Side-chain changes in a minibinder against phosphate propanoyltransferase

Target, phosphate propanoyltransferase from the Parcubacteria group: MKVICEVSNKHCHLTEETSKKSGLNLTKLKDISQPGQWVSKEYYSDGTEDFRVIMPCRSEDQFELSLTDWIKRFGRDTEPKWKRNKEAGYVVTLRHLHISDKQAKEFGLKDGDFVSIRKEGIRAGQLDKVLVRISPNFDFRVHLDTDEANALYIKNGEEVDLIVT

Starting minibinder: DLDPGSDEALRRLEKAFKRGAFFKIHLILIDFERQGKKVNPDALRVLRKNRKRLGKRSRKILDRVAARQ

Predicted starting complex, target first:
């Protein structure tokens, strides 16, 4: 079956406190696939680099990096802080499938299960260990970082094969 | 507001450097510059010792803050 891929560029989620201290007036660039969420036109600087801001504000500041960004900042010899949920601070997001509870039941999937994706073409390949995340009203989407997408030459919004085992 | 001269300022900087929480250090530096107060000498020493670990924008703020001491 086919699933749309969304390629996550580095971005952050800010607390109201951090947002206010930034002095930024955050304005909507566009809505994103998660209901009620939108990405800002403005960038937030952590003093090293700029992040698009995902609104609305959250209870903890979180800065999502690709693995390449993590290595540049913290070094190859460090273990990344792997995000499985809403962990605070600098994280590298694990590739994951967003799926509704109704649709997950139809596919026999449970929260925390793993699936695979396959892309055909010049950089054909398969990524295993795609983490299933279930929530009401999730759109059916696979989320990749830029490293994962580039490895398989997946553009934002392209379809890939979802492999449920 | 965090008092730049306080022992708490030092403790927060030490904790943030230990954890690699550079966004917190950047926020602290913004606060120090905005307030314009004298910075705890030990906190300033920690910042100077770790300057190479800071991003370009954080370094610029640190240099301005340090010049005002």
């Amino acid at each position: 079956m086919k699933v749309i891929c969304e390629v996550s560029n580095k971005h952050c989620h800010l607390t109201e406190e951090t947002s206010k201290k930034s002095g930024l007036n955050l304005t909507k660039l566009k809505d994103i696939s998660q209901p009620g969420q939108w990405v800002s036109k403005e960038y937030y600087s952590d003093g090293t680099e700029d992040f698009r801001v995902i609104m609305p504000c959250r209870s903890e500041d979180q800065f999502e990096l690709s693995l390449t960004d993590w290595i540049k900042r913290f070094g190859r010899d460090t273990e990344p802080k792997w995000k499985r949920n809403k962990e605070a601070g600098y994280v590298v997001t694990l590739r994951h499938l967003h799926i509704s509870d109704k649709q997950a039941k139809e596919f026999g999937l449970k929260d925390g299960d793993f699936v695979s994706i396959r892309k055909e073409g010049i950089r054909a390949g398969q990524l295993d260990k795609v983490l299933v995340r279930i929530s009401p009203n999730f759109d059916f989407r696979v989320h990749l970082d830029t490293d994962e997408a580039n490895a398989l030459y997946i553009k934002n919004g392209e379809e890939v094969d979802l492999i449920v085992t | 507001d965090l008092d730049p001269g306080s022992d708490e300022a030092l403790r927060r900087l030490e904790k943030a450097f230990k954890r690699g929480a550079f966004f917190k250090i950047h926020l602290i530096l913004i606060d120090f510059e905005r307030q314009g107060k004298k910075v705890n000498p030990d906190a300033l020493r920690v910042l100077r010792k770790n300057r190479k670990r800071l991003g370009k924008r954080s370094r610029k703020i640190l240099d301005r803050v340090a010049a005002r001491q």

All structures and changes in binding described here were predicted by computation, not measured.

1. Binder Gly55 to Ser was predicted to impair binding, so the starting design remained the running best. The loop glycine had only grazed target Gly47 and Thr48, and with serine the binder could not be placed reliably. Glycine allows backbone shapes that other residues resist, which this loop may have needed.

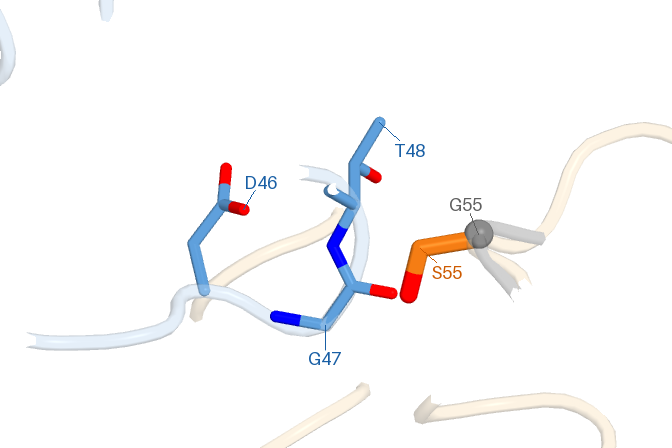
Binder Gly55 to Ser, overlaid on the earlier pose near target Asp46, Gly47 and Thr48, with the old side chain in gray, the new one in orange and target residues in blue. These views use one predicted model apiece and draw its polar contacts as dashes; only those that persist from model to model count as bonds in the text.

2. Combining Gly20 to Thr, Phe23 to Met and Gly55 to Thr gave a binder that was inferior by the score, and it was dropped. Phe23, in helix 2, had rested against target Asp46, Asp61, Phe63 and Tyr90, while both loop glycines made only glancing contact. Losing the aromatic ring was a plausible cost, but no dependable pose emerged and the three effects could not be separated.

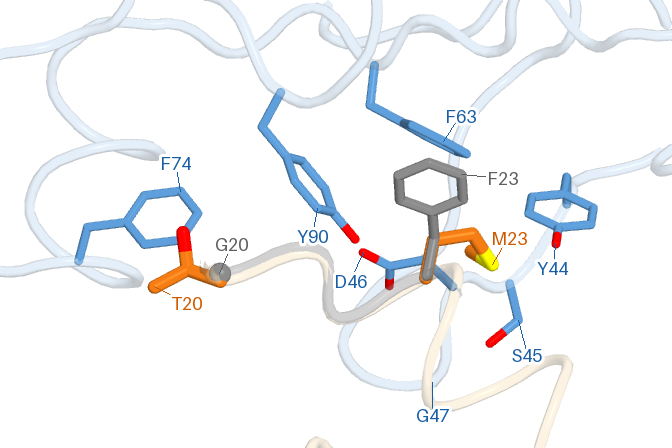
Binder Phe23 to Met and Gly20 to Thr, overlaid on the earlier pose near target Asp46, Phe63, Phe74 and Tyr90.

3. His26 to Tyr, in the binder's helix 2, was predicted to impair binding and was not kept. Histidine had lain against target loop residues Asp46 and Gly47. The variant's placement was uncertain, so its contacts could not show why the larger ring fared worse in this background.

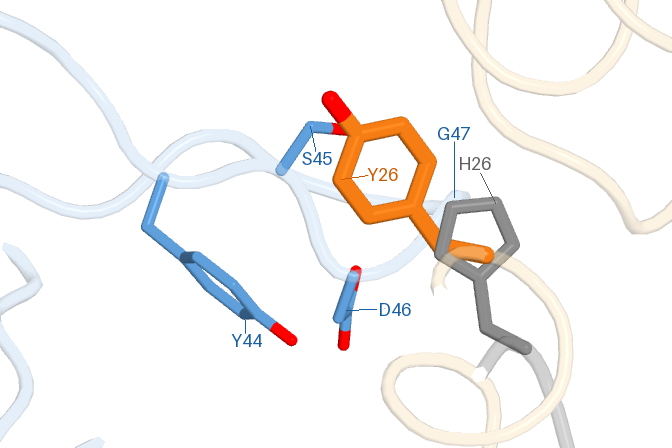
Binder His26 to Tyr beside target Tyr44, Ser45, Asp46 and Gly47.

4. Binder Phe23 to Tyr was predicted to improve binding and became the running best. The ring kept its contacts with target Asp61, Phe63 and Tyr90, and the backbone hydrogen bond to Tyr90 persisted, while contact with target Asp46 gave way to Gly89. A hydroxyl may suit this partly polar site, although no new hydrogen bond appeared.

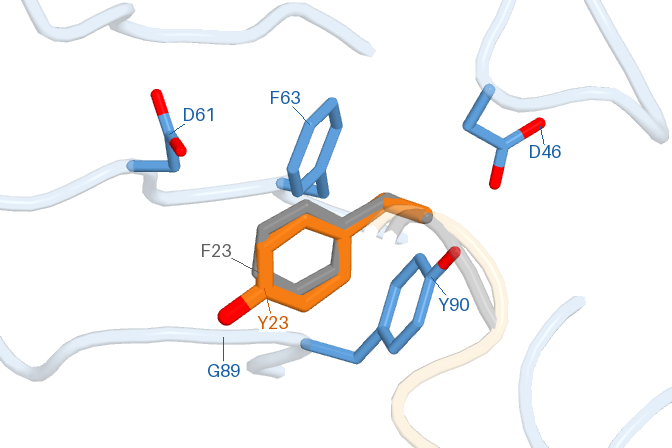
Binder Phe23 to Tyr among target Asp46, Asp61, Phe63, Gly89 and Tyr90.

5. With Gly20 to Leu added, the binder was far superior by the score, and the mutation was carried forward. Glycine had scarcely reached target Phe74 and Tyr90 from its loop, whereas leucine settled against Phe74. The likely benefit was a hydrophobic side chain covering more of an aromatic ring that binder Phe22 already touched.

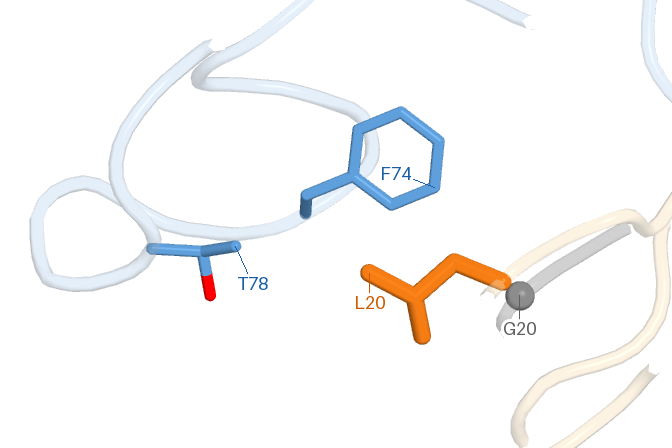
Binder Gly20 to Leu near target Phe74 and Thr78.

6. Binder His26 to Ile was predicted to impair binding severely and was discarded. Isoleucine still touched target Asp46 and Gly47, but binder Arg57 lost its salt bridge to target Asp50, and binder Ser58 lost its backbone hydrogen bond to target Gly47. Binder Arg12 also came close to the like-charged target Lys21. New contacts from binder Tyr23 to target Tyr44 and from binder Leu27 to target Lys21 did not compensate. The branched side chain may have shifted how the binder sat.

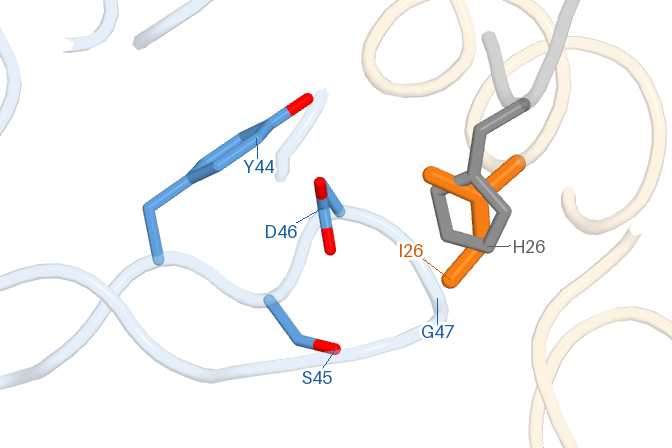
Binder His26 to Ile beside target Tyr44, Ser45, Asp46 and Gly47.

7. A binder carrying Leu20 to Phe, Phe22 to Met, His26 to Asn and Arg57 to Tyr was far inferior by the score and was set aside. It altered both residues touching target Phe74 and two that held the target loop around Gly47. Tyrosine also lacked the charge that helix 4's Arg57 had paired with target Asp50. No trustworthy pose resulted, and no single mutation could be blamed.

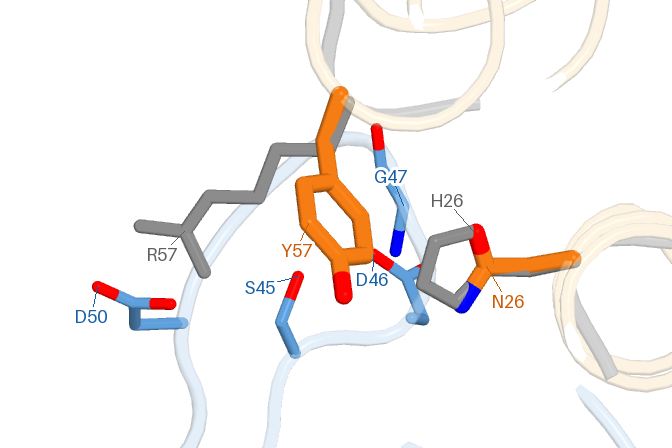
Binder Arg57 to Tyr and His26 to Asn, overlaid on the earlier pose near target Ser45, Asp46, Gly47 and Asp50.

8. Binder Leu2 to Ile left predicted binding essentially unchanged, and the running best stood. Neither side chain made a lasting target contact from the N-terminal loop. A salt bridge appeared between binder Asp1 and target Lys21 but brought no evident benefit.

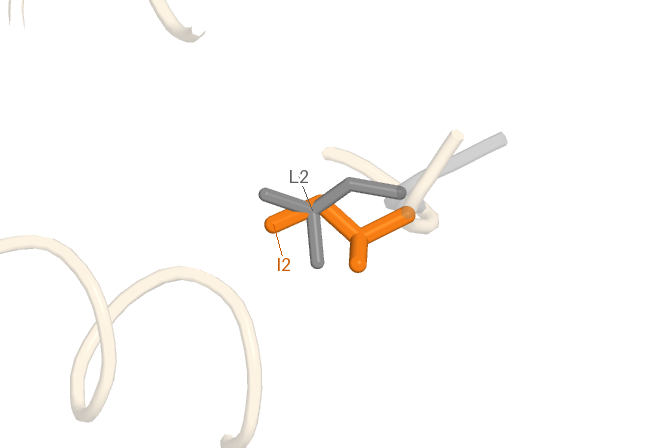
Binder Leu2 to Ile, with no target residue near enough to be drawn.

9. Together, the binder mutations Tyr23 to Phe, His26 to Gln, Leu27 to Tyr and Asp31 to Glu were predicted to impair binding greatly, and none was kept. All lay along helix 2, where Leu27 had touched target Thr18 and Asp31 had formed a salt bridge with target Lys21. The variant had no well-defined placement, perhaps because so much of one contact face changed at once.

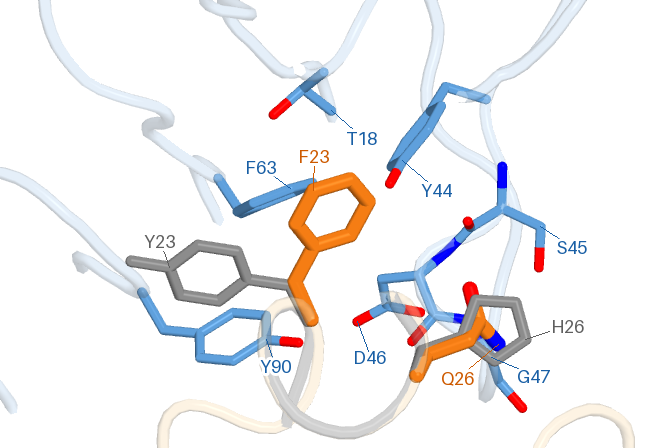
Binder Tyr23 to Phe and His26 to Gln, overlaid on the earlier pose near target Asp46, Gly47, Phe63 and Tyr90.

10. Reverting binder Tyr23 to Phe on its own was inferior by the score, so tyrosine stayed. Phenylalanine met the same target residues, Asp61, Phe63, Gly89 and Tyr90, and kept the backbone hydrogen bond. This pointed to a contribution from the hydroxyl, though the contacts did not explain it.

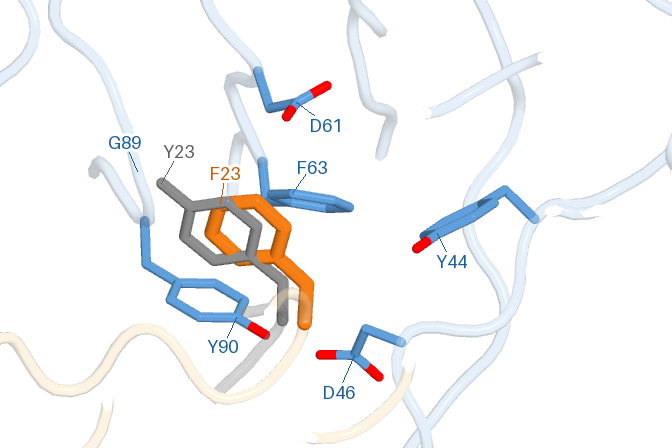
Binder Tyr23 to Phe among target Asp61, Phe63, Gly89 and Tyr90.

11. Binder Tyr23 to His was far inferior by the score and was rejected. Histidine retained contact with target Asp61 and Phe63 and the backbone hydrogen bond to Tyr90, but no longer packed against Gly89 or Tyr90. Its smaller, more polar ring probably filled the site less well than tyrosine or phenylalanine.

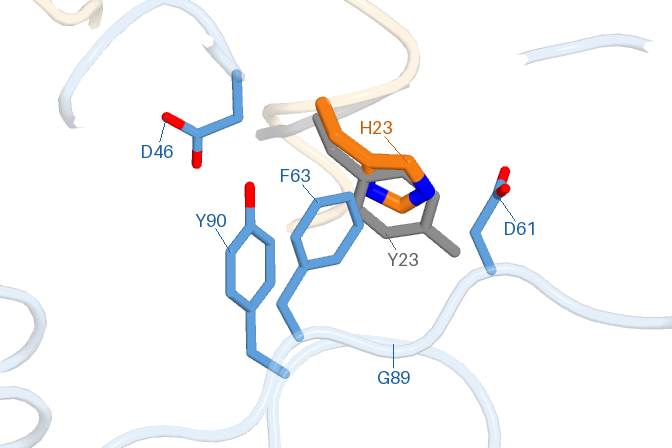
Binder Tyr23 to His among target Asp61, Phe63, Gly89 and Tyr90.

12. Changing binder Leu27 to Glu was predicted to impair binding, and leucine was retained. Glutamate traded packing against target Thr18 for a hydrogen bond to target Tyr44. Elsewhere, binder Tyr23 swapped target Gly89 for Asp46, binder Lys56 lost a backbone hydrogen bond to target Gly47, and binder Arg57 stopped packing against target Ser45. The new polar bond apparently did not repay these losses.

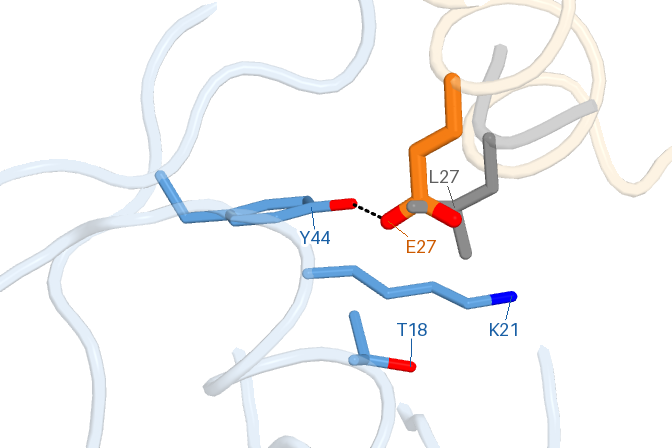
Binder Leu27 to Glu near target Thr18, Lys21 and Tyr44.

13. The binder variant with His26 to Tyr, Lys56 to Pro and Arg57 to Lys was superior by the score and became the running best. Tyr26 reached target Ser45 as well as Asp46 and Gly47. Pro56 leaned on target Thr48, replacing a backbone hydrogen bond to Gly47. Lys57 kept the packing against target Ser45 and Gly47 and the backbone bond to Gly47, but lacked arginine's hydrogen bond to Ser45 and salt bridge to Asp50. Since Tyr26 alone had been inferior in variant 3, its effect may have depended on the other changes made by then, or its companions may have supplied the gain.

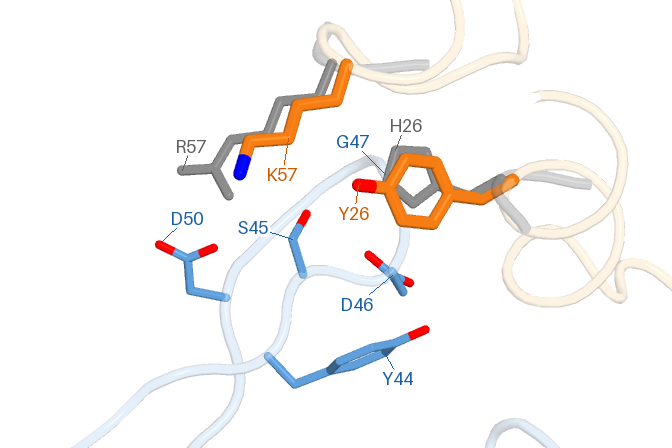
Binder Arg57 to Lys and His26 to Tyr near target Ser45, Asp46, Gly47 and Asp50.

14. Introducing Tyr23 to His, Pro56 to Thr and Lys57 to Leu into that binder was predicted to impair binding sharply, so the running best held. No reliable pose was found. His23 had already been costly alone and was a likely contributor, though replacing the helix 4 residues that touched target Ser45, Gly47 and Thr48 could have added to the loss.

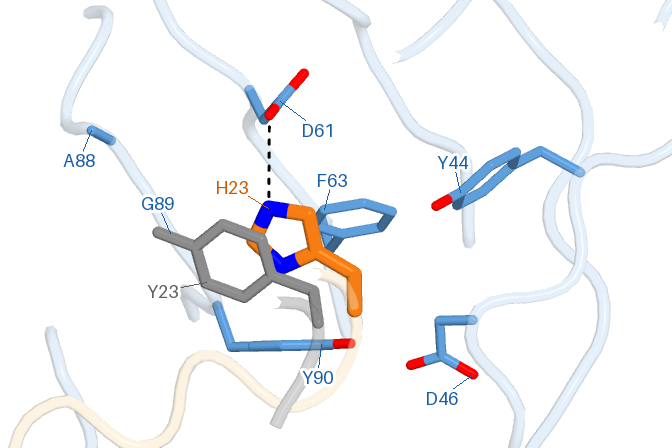
Binder Tyr23 to His, overlaid on the earlier pose near target Asp61, Phe63, Gly89 and Tyr90.

15. Binder Tyr23 to Phe, tried in the newer background, was inferior by the score and was not adopted. As in variant 10, the contacts with target Asp61, Phe63, Gly89 and Tyr90 were preserved. The preference for tyrosine thus held across backgrounds, without a contact to account for it.

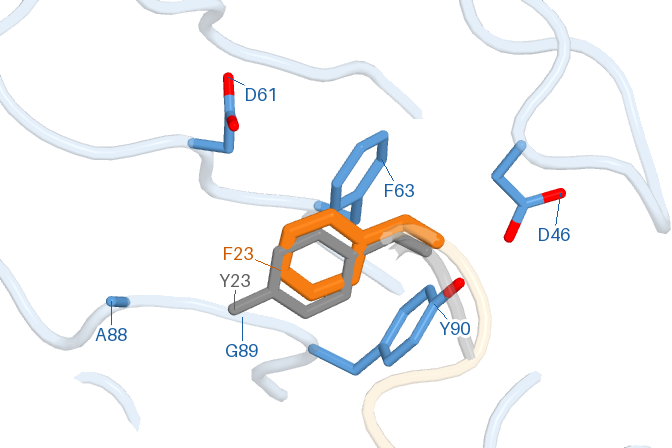
Binder Tyr23 to Phe near target Asp61, Phe63, Ala88, Gly89 and Tyr90.

16. The binder mutations Ala21 to Glu, Lys60 to Glu, Ile61 to Leu and Leu62 to Phe were jointly predicted to improve binding, and all were kept. Loop residue 21 only brushed target Tyr90 before and after, and the three helix 4 positions had no persistent target contact. The contacts did not explain the gain, though altered charge or packing within the binder was a possibility.

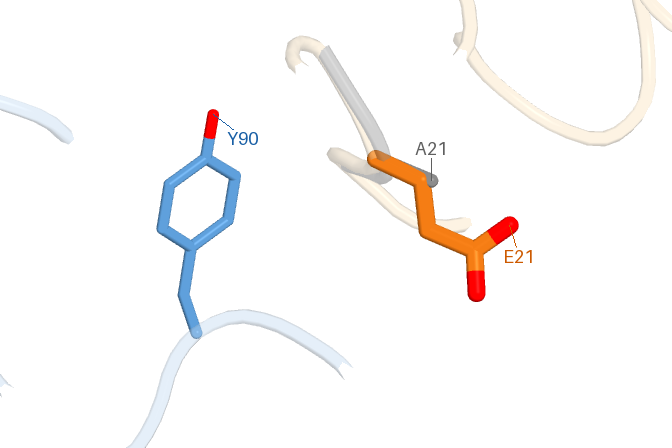
Binder Ala21 to Glu beside target Tyr90.

Variant 16 was the overall best, far superior to the start by the score and with a confidently predicted interface. Its sequence was: DLDPGSDEALRRLEKAFKRLEFYKIYLILIDFERQGKKVNPDALRVLRKNRKRLGPKSRELFDRVAARQ

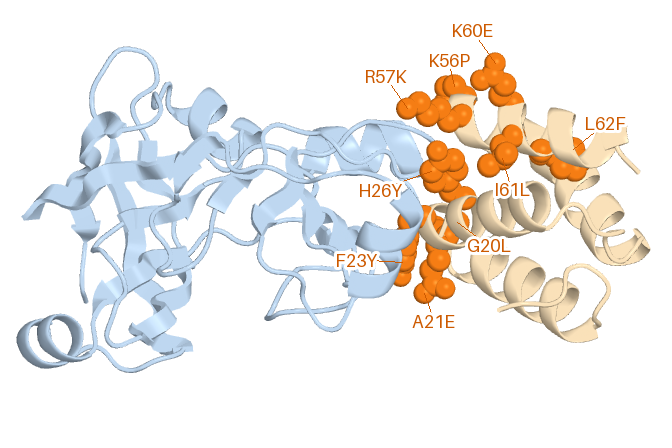
The whole final complex, with the target in pale blue, the binder in pale orange and the side chains that differ from the start as orange spheres.

The predictions favored a large aromatic side chain at binder position 23, set against target Asp61, Phe63, Gly89 and Tyr90, with tyrosine ahead of phenylalanine and far ahead of histidine. They also favored hydrophobic cover for target Phe74 from binder Leu20 and Phe22, with Leu20 giving the clearest single gain. The target loop from Ser45 to Thr48 was held by binder Tyr26, Pro56 and Lys57, which were favored only as a set, and by backbone hydrogen bonds from binder Lys57 and Ser58 to target Gly47. Binder Leu27 against target Thr18 and binder Asp31 paired with target Lys21 completed the interface, while a salt bridge to target Asp50 was dispensable.

On the binder, the predictions argued against histidine at 23, isoleucine at 26, glutamate at 27 and serine in place of Gly55, and suggested caution with any mutation that loosens the hold on the target's Gly47 loop without adding packing there.